Swapping side chains on a nanobody against a Veillonella PTS EIIA protein

The target, a PTS EIIA type-2 domain-containing protein from Veillonella, or possibly one domain of it: MKITDLLKPQSILLNASPTNKADAIYTLGDLMDKGGNLSDKAEYLEAVFAREESGSTGLGDGIATPHAKSAGVKEAGLAAMVVPNGVDFEALDGQPSRLFFMIAAPEGAAIM

The starting binder, a 122-residue nanobody: DVQLVESGGGSVQAGGSLRLSCAASGRTSLIDQYAWFRQAPGKEREFVVAILLDIGIPSYADSVKGRFTISVDNAKDTVYLQMNSLKPEDTAVYYCAAKTRRTPDTPEKTYWGLGTQVTVSS

Computed backbone of the complex, before any changes:
């Protein structure tokens, strides 16, 4: 299975405008849910926030990848979002993040 | 505290290859991200690649995609940068970075190496 097999058209938003980390994670959560990957969106997002709190997922060069393994995920999934104005995800290079890939995995998945 | 020591830099002709190493020591079990940055004379430090250890998927700057590969040897607490098809514009000091996760006793913190020089001549 290729990671690109996980990204569905309904889980892509090319011009989004969240203004902070929480708003970005909620927006990505909605996109993930449109893909049919979640059995419990609230449980999944709680796990995403907990993971982000332990260490930010802003990578650099405008990229961030919020993620979590959760019992609220029934099928591994990917959501993608472009935010032209940027959101601070505490990336190492100090740049706001503009391209987001959110990853969801079921508990017991080999990945994550 | 975490200490990072880079090695493997040097001079090479365009089209050549180099492999950089970064050995981490200290509280390495807290590391959740490694990255490579570079800085050419007169320019700001620039992102090259980062990898989150829990998902193992790297993200590369566009200028190096397909030419550079990051890898991690967790048993040795060492991260590598394989640099192929080098161009003169890759000339820079290359810095290793590591970010540690938050714990009740420690903040989330970024550590930097002192850098290693890479020079690519045409």
């Amino acid at each position: 299975m290729k990671i690109t097999d996980l990204l569905k058209p309904q889980s892509i938003l090319l011009n989004a405008s969240p203004t902070n980390k929480a708003d970005a994670i909620y927006t990505l959560g909605d996109l993930m849910d449109k893909g049919g990957n979640l059995s419990d969106k609230a449980e999944y997002l709680e796990a995403v926030f907990a993971r982000e709190e332990s260490g930010s997922t802003g990578l650099g060069d405008g990229i961030a990848t919020p993620h979590a393994k959760s019992a609220g995920v029934k099928e591994a999934g990917l959501a993608a979002m472009v935010v032209p104005n940027g959101v601070d995800f505490e990336a190492l290079d100090g740049q706001p993040s503009r391209l987001f890939f959110m990853i969801a995995a079921p508990e017991g998945a080999a990945i994550m | 505290d975490v200490q990072l020591v880079e090695s493997g830099g040097g001079s090479v002709q365009a089209g050549g290859s180099l492999r950089l190493s970064c050995a981490a020591s200290g509280r390495t079990s807290l590391i959740d991200q490694y990255a490579w940055f570079r800085q050419a004379p007169g320019k700001e430090r620039e992102f090259v690649v980062a990898i989150l250890l829990d998902i193992g998927i790297p993200s590369y700057a566009d200028s190096v995609k397909g030419r550079f590969t990051i890898s991690v040897d967790n048993a040795k607490d060492t991260v590598y940068l394989q640099m192929n098809s080098l161009k003169p514009e890759d000339t820079a000091v290359y810095y290793c970075a590591a970010k540690t996760r938050r714990t009740p006793d420690t903040p989330e913190k970024t550590y930097w190496g002192l850098g290693t020089q890479v020079t690519v001549s045409s």

Residues are numbered sequentially along each chain, not by an antibody scheme. The site on the target includes helix residues Arg51, Glu53 and Ser54, a loop from Gly55 to Thr65, the strand residue His67, and a second loop from Glu90 to Asp93. The binder meets it with all three CDR loops and part of its framework.

All structures and binding changes here come from computer prediction, not measurement. Each design is built on, and compared with, the best one so far, called the baseline.

1. Does swapping Asp54 to Tyr and Arg102 to Pro make the binder stickier? Result: No, it is predicted to be far less sticky. In the baseline, Asp54 in CDR2 forms a salt bridge with target Arg51 and a hydrogen bond with target His67, while Arg102 in CDR3 bonds to target Glu53 and Ser54. Both charges go, and proline also lacks a backbone NH to donate. The variant has no reliable modelled placement, so its contacts cannot be read.

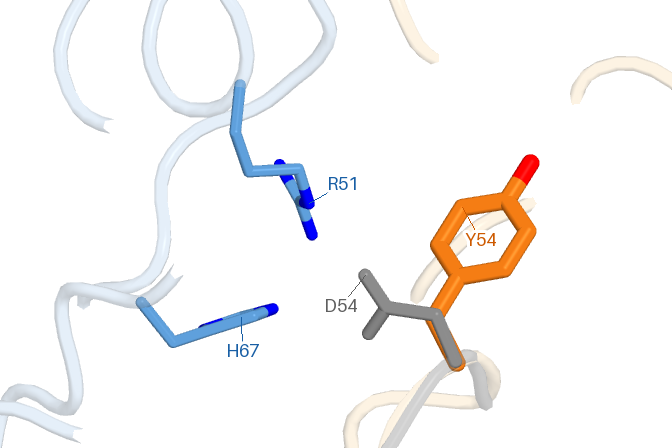
Asp54 to Tyr beside target Arg51 and His67, with the old side chain gray, the new one orange and target residues blue. These views use one predicted model apiece and draw its polar contacts as dashes; the discussion ignores those that don't recur across predictions.

2. Would the Ile55 to Phe design outcompete the baseline for the target? Result: No, it is predicted to lose. Ile55 in CDR2 rests against target His67. The larger ring keeps that contact and reaches target Ile103 and Ile111, but binder Asp62 now sits near the like-charged target Asp61. Perhaps accommodating the ring shifts the binder unfavorably.

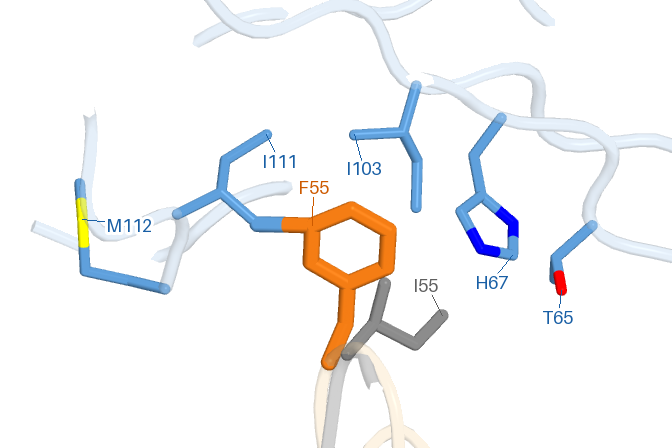
Ile55 to Phe, with target His67, Ile103 and Ile111.

3. With Gln33 to Leu and Asp54 to Val, is binding stronger or weaker? Result: Much weaker, by prediction. Gln33 in CDR1 lies against target Leu92, which leucine only grazes. Val54 trades the bonds to target Arg51 and His67 for contact with target Met112, and binder Phe47 and Ala50 come off target Leu59. The lost polar bonds are a likely cause, though the swaps are not separated.

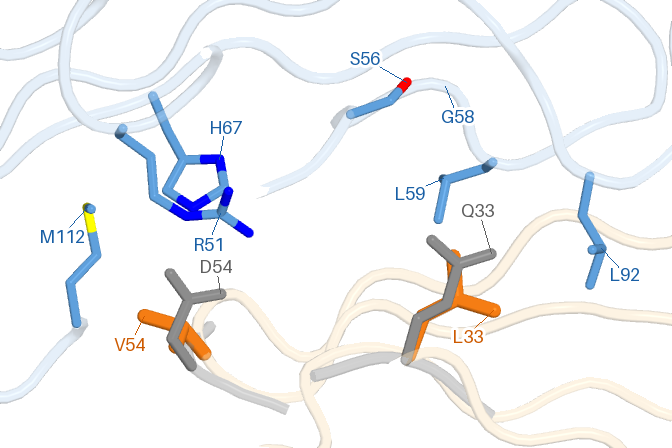
Gln33 to Leu and Asp54 to Val, with target Arg51, His67, Leu92 and Met112.

4. Does swapping Leu52 to Ile and Asp54 to Gln weaken binding? Result: Yes, predicted binding falls. Like leucine, Ile52 in CDR2 sits against target Thr57 and Leu59. Gln54 is polar but uncharged, and it leaves target Arg51 and His67 for Met112. The contacts point more to position 54 than to 52.

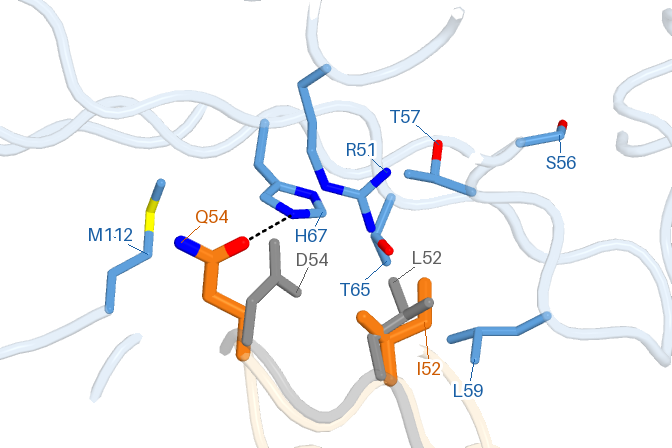
Leu52 to Ile and Asp54 to Gln, with target Arg51, Thr57, Leu59, His67 and Met112.

5. Is Leu52 to Tyr worth keeping for binding? Result: No, predicted binding declines sharply. Tyrosine keeps leucine's contacts with target Thr57 and Leu59, reaches target His67, and adds hydrogen bonds to target Thr65 and the Thr57 backbone. These gains do not explain the loss. One possibility is that the ring is too bulky for a space that suits leucine.

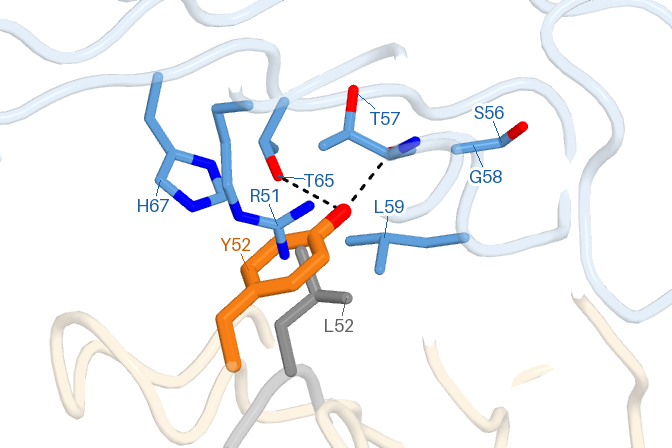
Leu52 to Tyr, with target Thr57, Leu59, Thr65 and His67.

6. Does Thr110 to Met make the binder stickier? Result: No, it is predicted to be about equally sticky. Either side chain at this CDR3 position leans on target Leu92, so methionine's extra length finds no new partner. Elsewhere, binder Gln33 gains a hydrogen bond to the target backbone and binder Lys99 loses one.

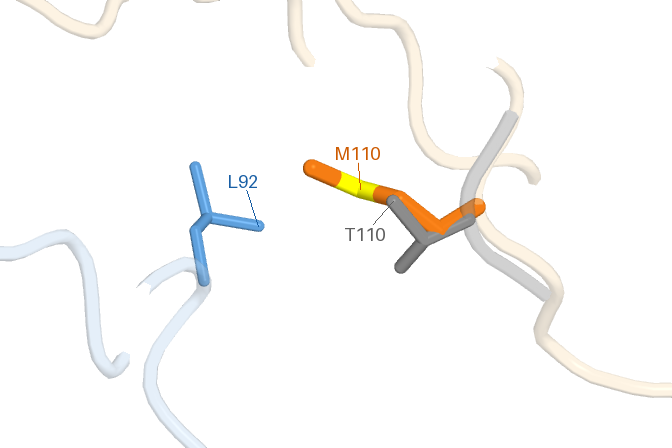
Thr110 to Met, with target Leu92.

7. Would the Asp54 to Phe design outcompete the baseline? Result: No, it is predicted to lose by a wide margin. The ring lies against target His67 and Ile111 but can form neither the salt bridge to target Arg51 nor the hydrogen bond to His67. Binder Phe47 also slips off target Leu59. Here position 54 changes alone, and the outcome suggests that nonpolar contact cannot replace aspartate's bonds.

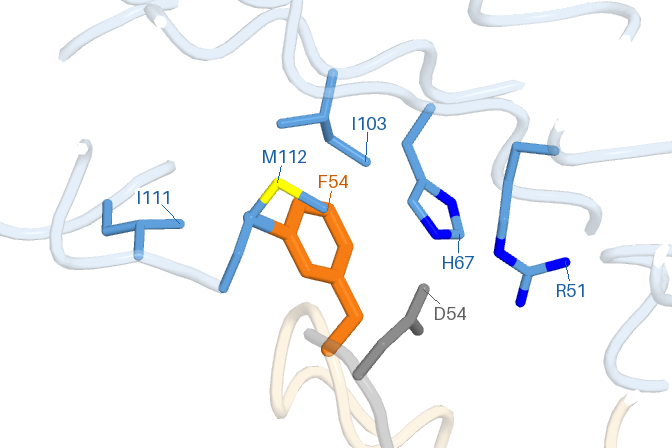
Asp54 to Phe, with target Arg51, His67 and Ile111.

8. With Asp32 to Asn and Asp54 to His, is binding stronger or weaker? Result: The prediction is much weaker. Both aspartates, in CDR1 and CDR2, form salt bridges with target Arg51. Asn32 only brushes that arginine, and His54 only brushes target Ile111 and Met112. The arginine loses both acidic partners, which plausibly explains the drop.

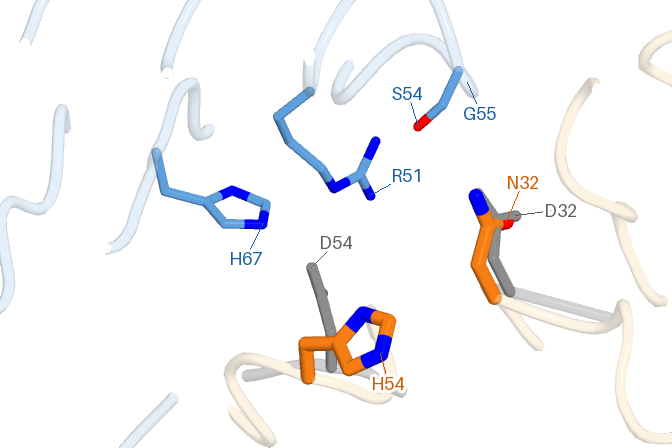
Asp32 to Asn and Asp54 to His, with target Arg51 and His67.

9. Does swapping Leu52 to Ile and Asp54 to Ile weaken binding? Result: Yes, greatly, according to the prediction. No dependable binding arrangement emerges, so the new contacts are unknown. Design 4 has the same Ile52 and loses less, which suggests that a branched, nonpolar side chain suits the spot by target Arg51 and His67 even less than glutamine does.

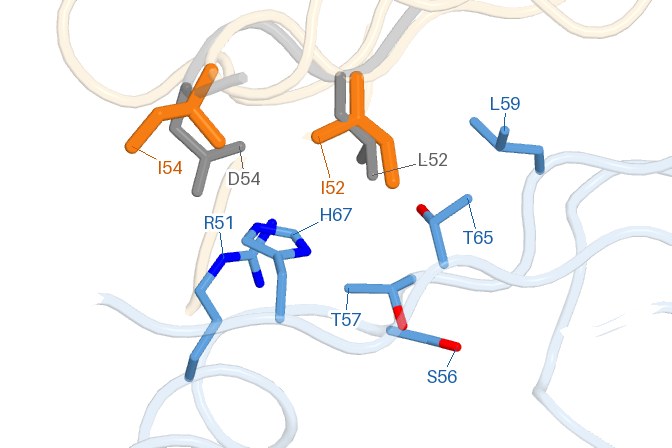
Leu52 to Ile and Asp54 to Ile, with target Arg51, Thr57, Leu59 and His67.

10. Is Arg102 to Ser worth keeping for binding? Result: Not especially; predicted binding barely changes. Serine gives up the salt bridge to target Glu53, but it hydrogen-bonds to the backbone of target Glu53 and Ser54 and keeps the main-chain bond with Ser54. Those backbone bonds appear to matter more than the charge.

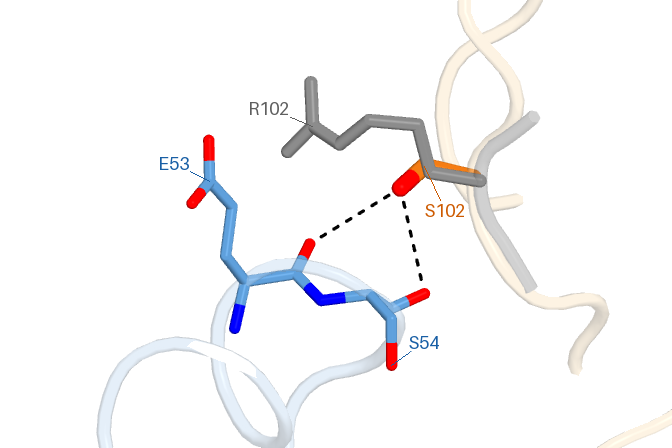
Arg102 to Ser, with target Glu53 and Ser54.

11. Does swapping Arg101 to Tyr and Glu108 to Trp make the binder stickier? Result: No, it is predicted to be less sticky. Both positions are in CDR3. Tyr101 settles against target Ser54, which arginine hardly reaches. Trp108 rests on target Glu90, ending a meeting of like charges, but gives up glutamate's contact with target Gly55 and its hydrogen bond to the target Ser56 backbone. That loss may contribute, though either swap could be responsible.

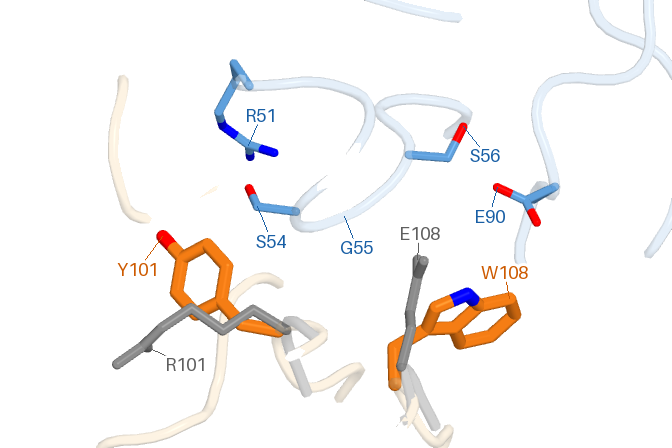
Arg101 to Tyr and Glu108 to Trp, with target Ser54, Gly55, Ser56 and Glu90.

12. Would the Lys99 to Arg design outcompete the baseline? Result: Yes, it is predicted to win, and it becomes the baseline. Both CDR3 residues hydrogen-bond to the backbone of target Glu90 and lie against target Leu92, so the contacts do not explain the gain. Arginine's flat tip, rich in hydrogen-bond donors, may make the same interactions with better geometry. The gain comes even though binder Asp32 loses its salt bridge to target Arg51.

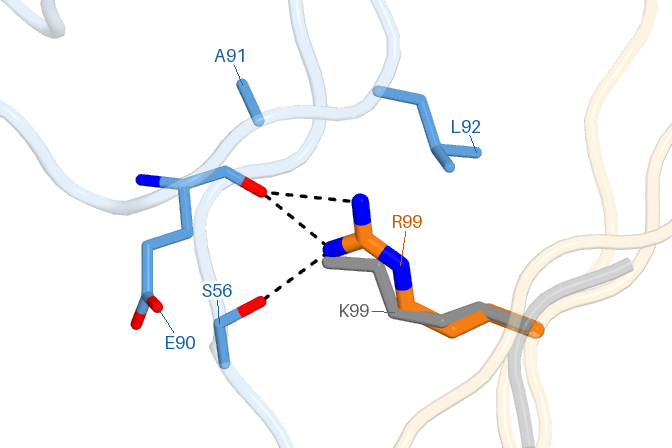
Lys99 to Arg, with target Glu90, Ala91 and Leu92.

13. With Leu52 to Val and Glu108 to Arg, is binding stronger or weaker? Result: Weaker, as modelled. The shorter Val52 leaves target Thr57 and Leu59 and touches His67 instead. Arg108 removes the like-charge pairing with target Glu90, meets target Gly55 and keeps the bond to the target Ser56 backbone, though it drops a second bond to that serine. The lost packing at position 52 is a plausible but unisolated cause.

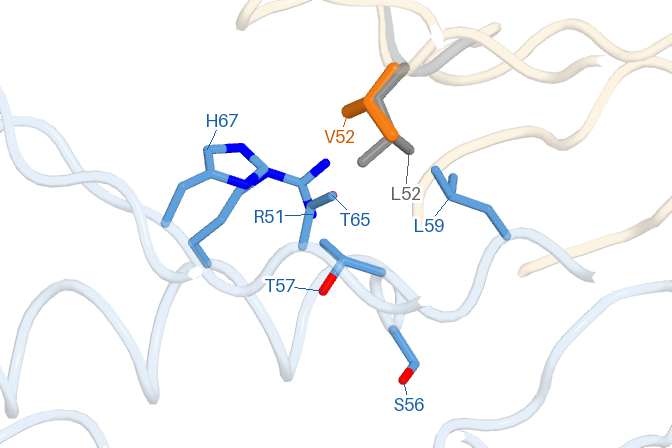
Leu52 to Val, with target Thr57, Leu59 and His67.

14. Does swapping Pro58 to Ala and Glu108 to Tyr weaken binding? Result: No, predicted binding strengthens, and both swaps join Arg99 in the baseline. Pro58 in CDR2 has no lasting target contact, and alanine only skims target Leu59. Tyr108 lies across target Gly55 and Ser56, keeps the bond to the Ser56 backbone, and takes away the negative charge near target Glu90. Binder Asp32 regains target Arg51, and binder Arg101 meets target Ser54. The tyrosine makes the more visible change, but replacing the rigid proline could also help.

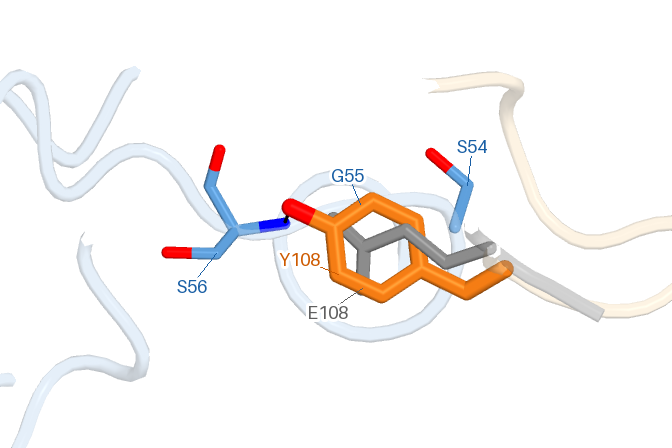
Glu108 to Tyr, with target Ser54, Gly55 and Ser56.

15. Is the pair Asp54 to Glu and Arg102 to Gln worth keeping for binding? Result: No, predicted binding declines. Glu54 keeps the salt bridge to target Arg51 and the hydrogen bond to target His67, but no longer nestles against the histidine. Gln102 holds on to target Ser54 and loses both bonds to target Glu53. Glutamate may be too long, or the Glu53 backbone bond, which serine keeps in design 10, may be missed.

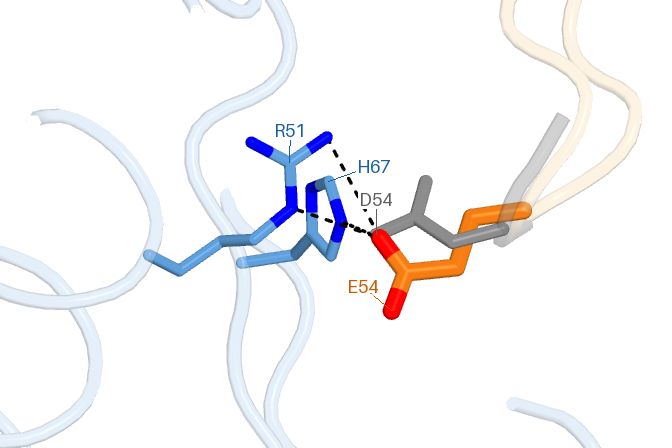
Asp54 to Glu, with target Arg51 and His67.

16. Does Asp32 to Gly make the binder stickier? Result: No, predicted stickiness is about the same, and the baseline stands. Glycine gives up the salt bridge to target Arg51 and makes no lasting contact. Binder Asp54 still serves that arginine, so a second acidic partner seems optional.

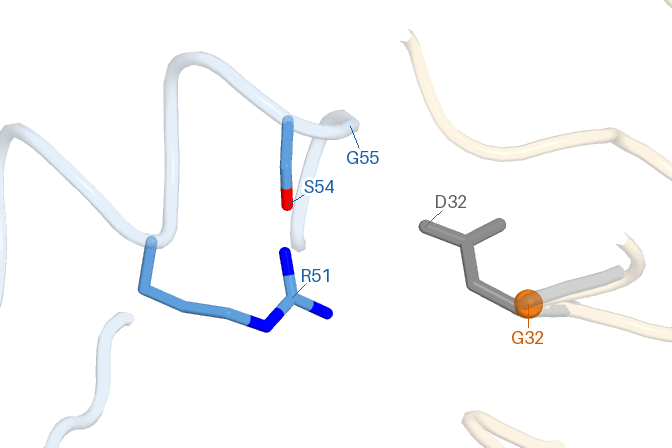
Asp32 to Gly, with target Arg51, Ser54 and Gly55.

17. Would a design with Ser59 to Thr and Tyr108 to Pro outcompete the baseline? Result: Probably not; they are evenly matched in prediction, so the baseline stays. Binder Thr59 in CDR2 keeps serine's contacts with target Leu59 and Ile63 but loses its hydrogen bond to the target Gly60 backbone. Pro108 lets go of target Gly55 and Ser56. Unless threonine compensates, the tyrosine's contacts are dispensable, and part of the gain in design 14 may come from Ala58 or from removing glutamate.

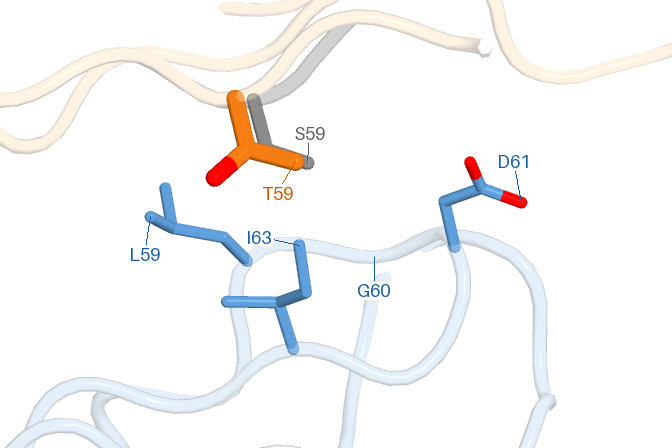
Ser59 to Thr, with target Leu59, Gly60 and Ile63.

18. With Gln33 to Gly, is binding stronger or weaker? Result: The prediction is weaker. In this baseline Gln33 only grazes target Gly58 and Leu59. Glycine loses even that, and binder Ser59 loses its bond to the target Gly60 backbone. Such light contacts hardly explain the drop, and glycine may instead loosen CDR1.

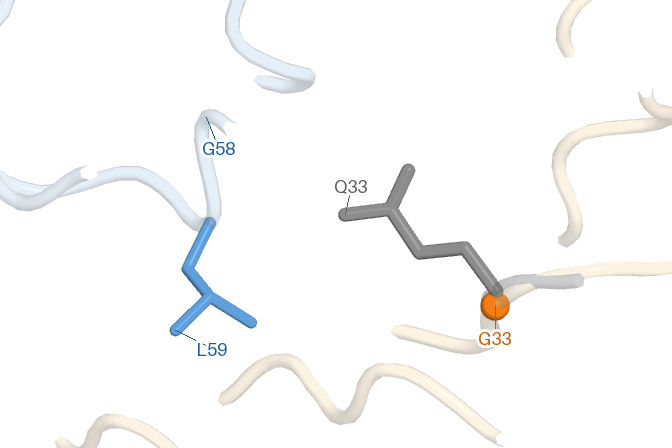
Gln33 to Gly, with target Gly58 and Leu59.

19. Does Ile57 to Val weaken binding? Result: No, predicted binding looks unaffected, and the baseline is retained. Both side chains at this CDR2 position make only glancing contact with target Leu59, Thr65 and Ile103, so one carbon fewer seems to matter little.

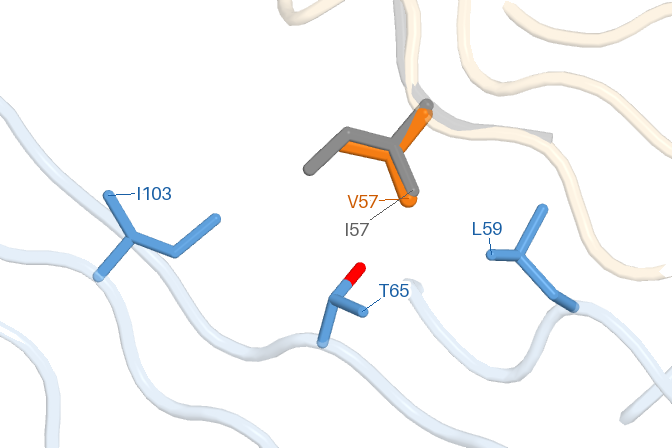
Ile57 to Val, with target Leu59, Thr65 and Ile103.

The best design overall is design 14, carrying Pro58 to Ala, Lys99 to Arg and Glu108 to Tyr. It is predicted to bind far better than the start, with a confidently modelled interface.

Its sequence: DVQLVESGGGSVQAGGSLRLSCAASGRTSLIDQYAWFRQAPGKEREFVVAILLDIGIASYADSVKGRFTISVDNAKDTVYLQMNSLKPEDTAVYYCAARTRRTPDTPYKTYWGLGTQVTVSS

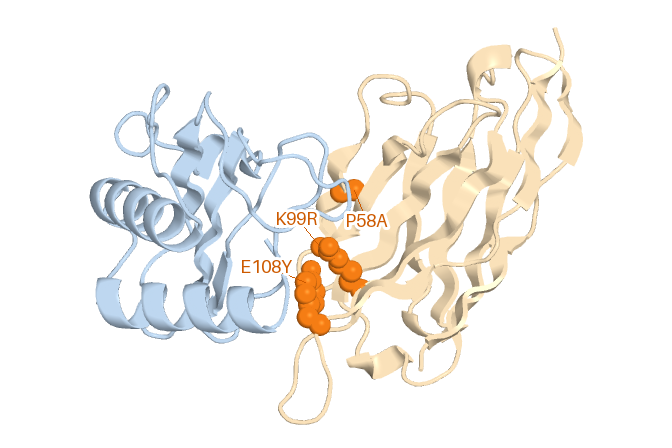
The whole final complex, with the target pale blue, the binder pale orange and the side chains that differ from the start as orange spheres.

What does this target want from a binder? Above all, the predictions favor a short acidic side chain at binder position 54, bridging target Arg51 and His67. Every design that replaces this aspartate fares worse, although only phenylalanine is tried alone. Beside it, they favor medium-sized aliphatic residues, Leu52 against target Thr57 and Leu59 and Ile55 against target His67. Binder Phe47 and Ala50 also cover target Leu59, and binder Phe37 and Trp112 cover target Leu92, but none of these is varied.

In CDR3, the predictions favor arginine over lysine at position 99, facing target Glu90 and Leu92. Position 102 appears to need hydrogen bonds to the target backbone at Glu53 and Ser54 more than a positive charge. Tyr108 with Ala58 is favored over the starting pair, though the ring itself may not be required. Binder positions 32, 57 and 110 tolerate the swaps tried.

The predictions argue against aromatic rings at binder positions 52, 54 and 55, against losing the charge at 54, and against glycine at 33. Extra contacts alone are a poor guide on this surface, since both Tyr52 and Phe55 touch more of the target and are predicted to bind less well.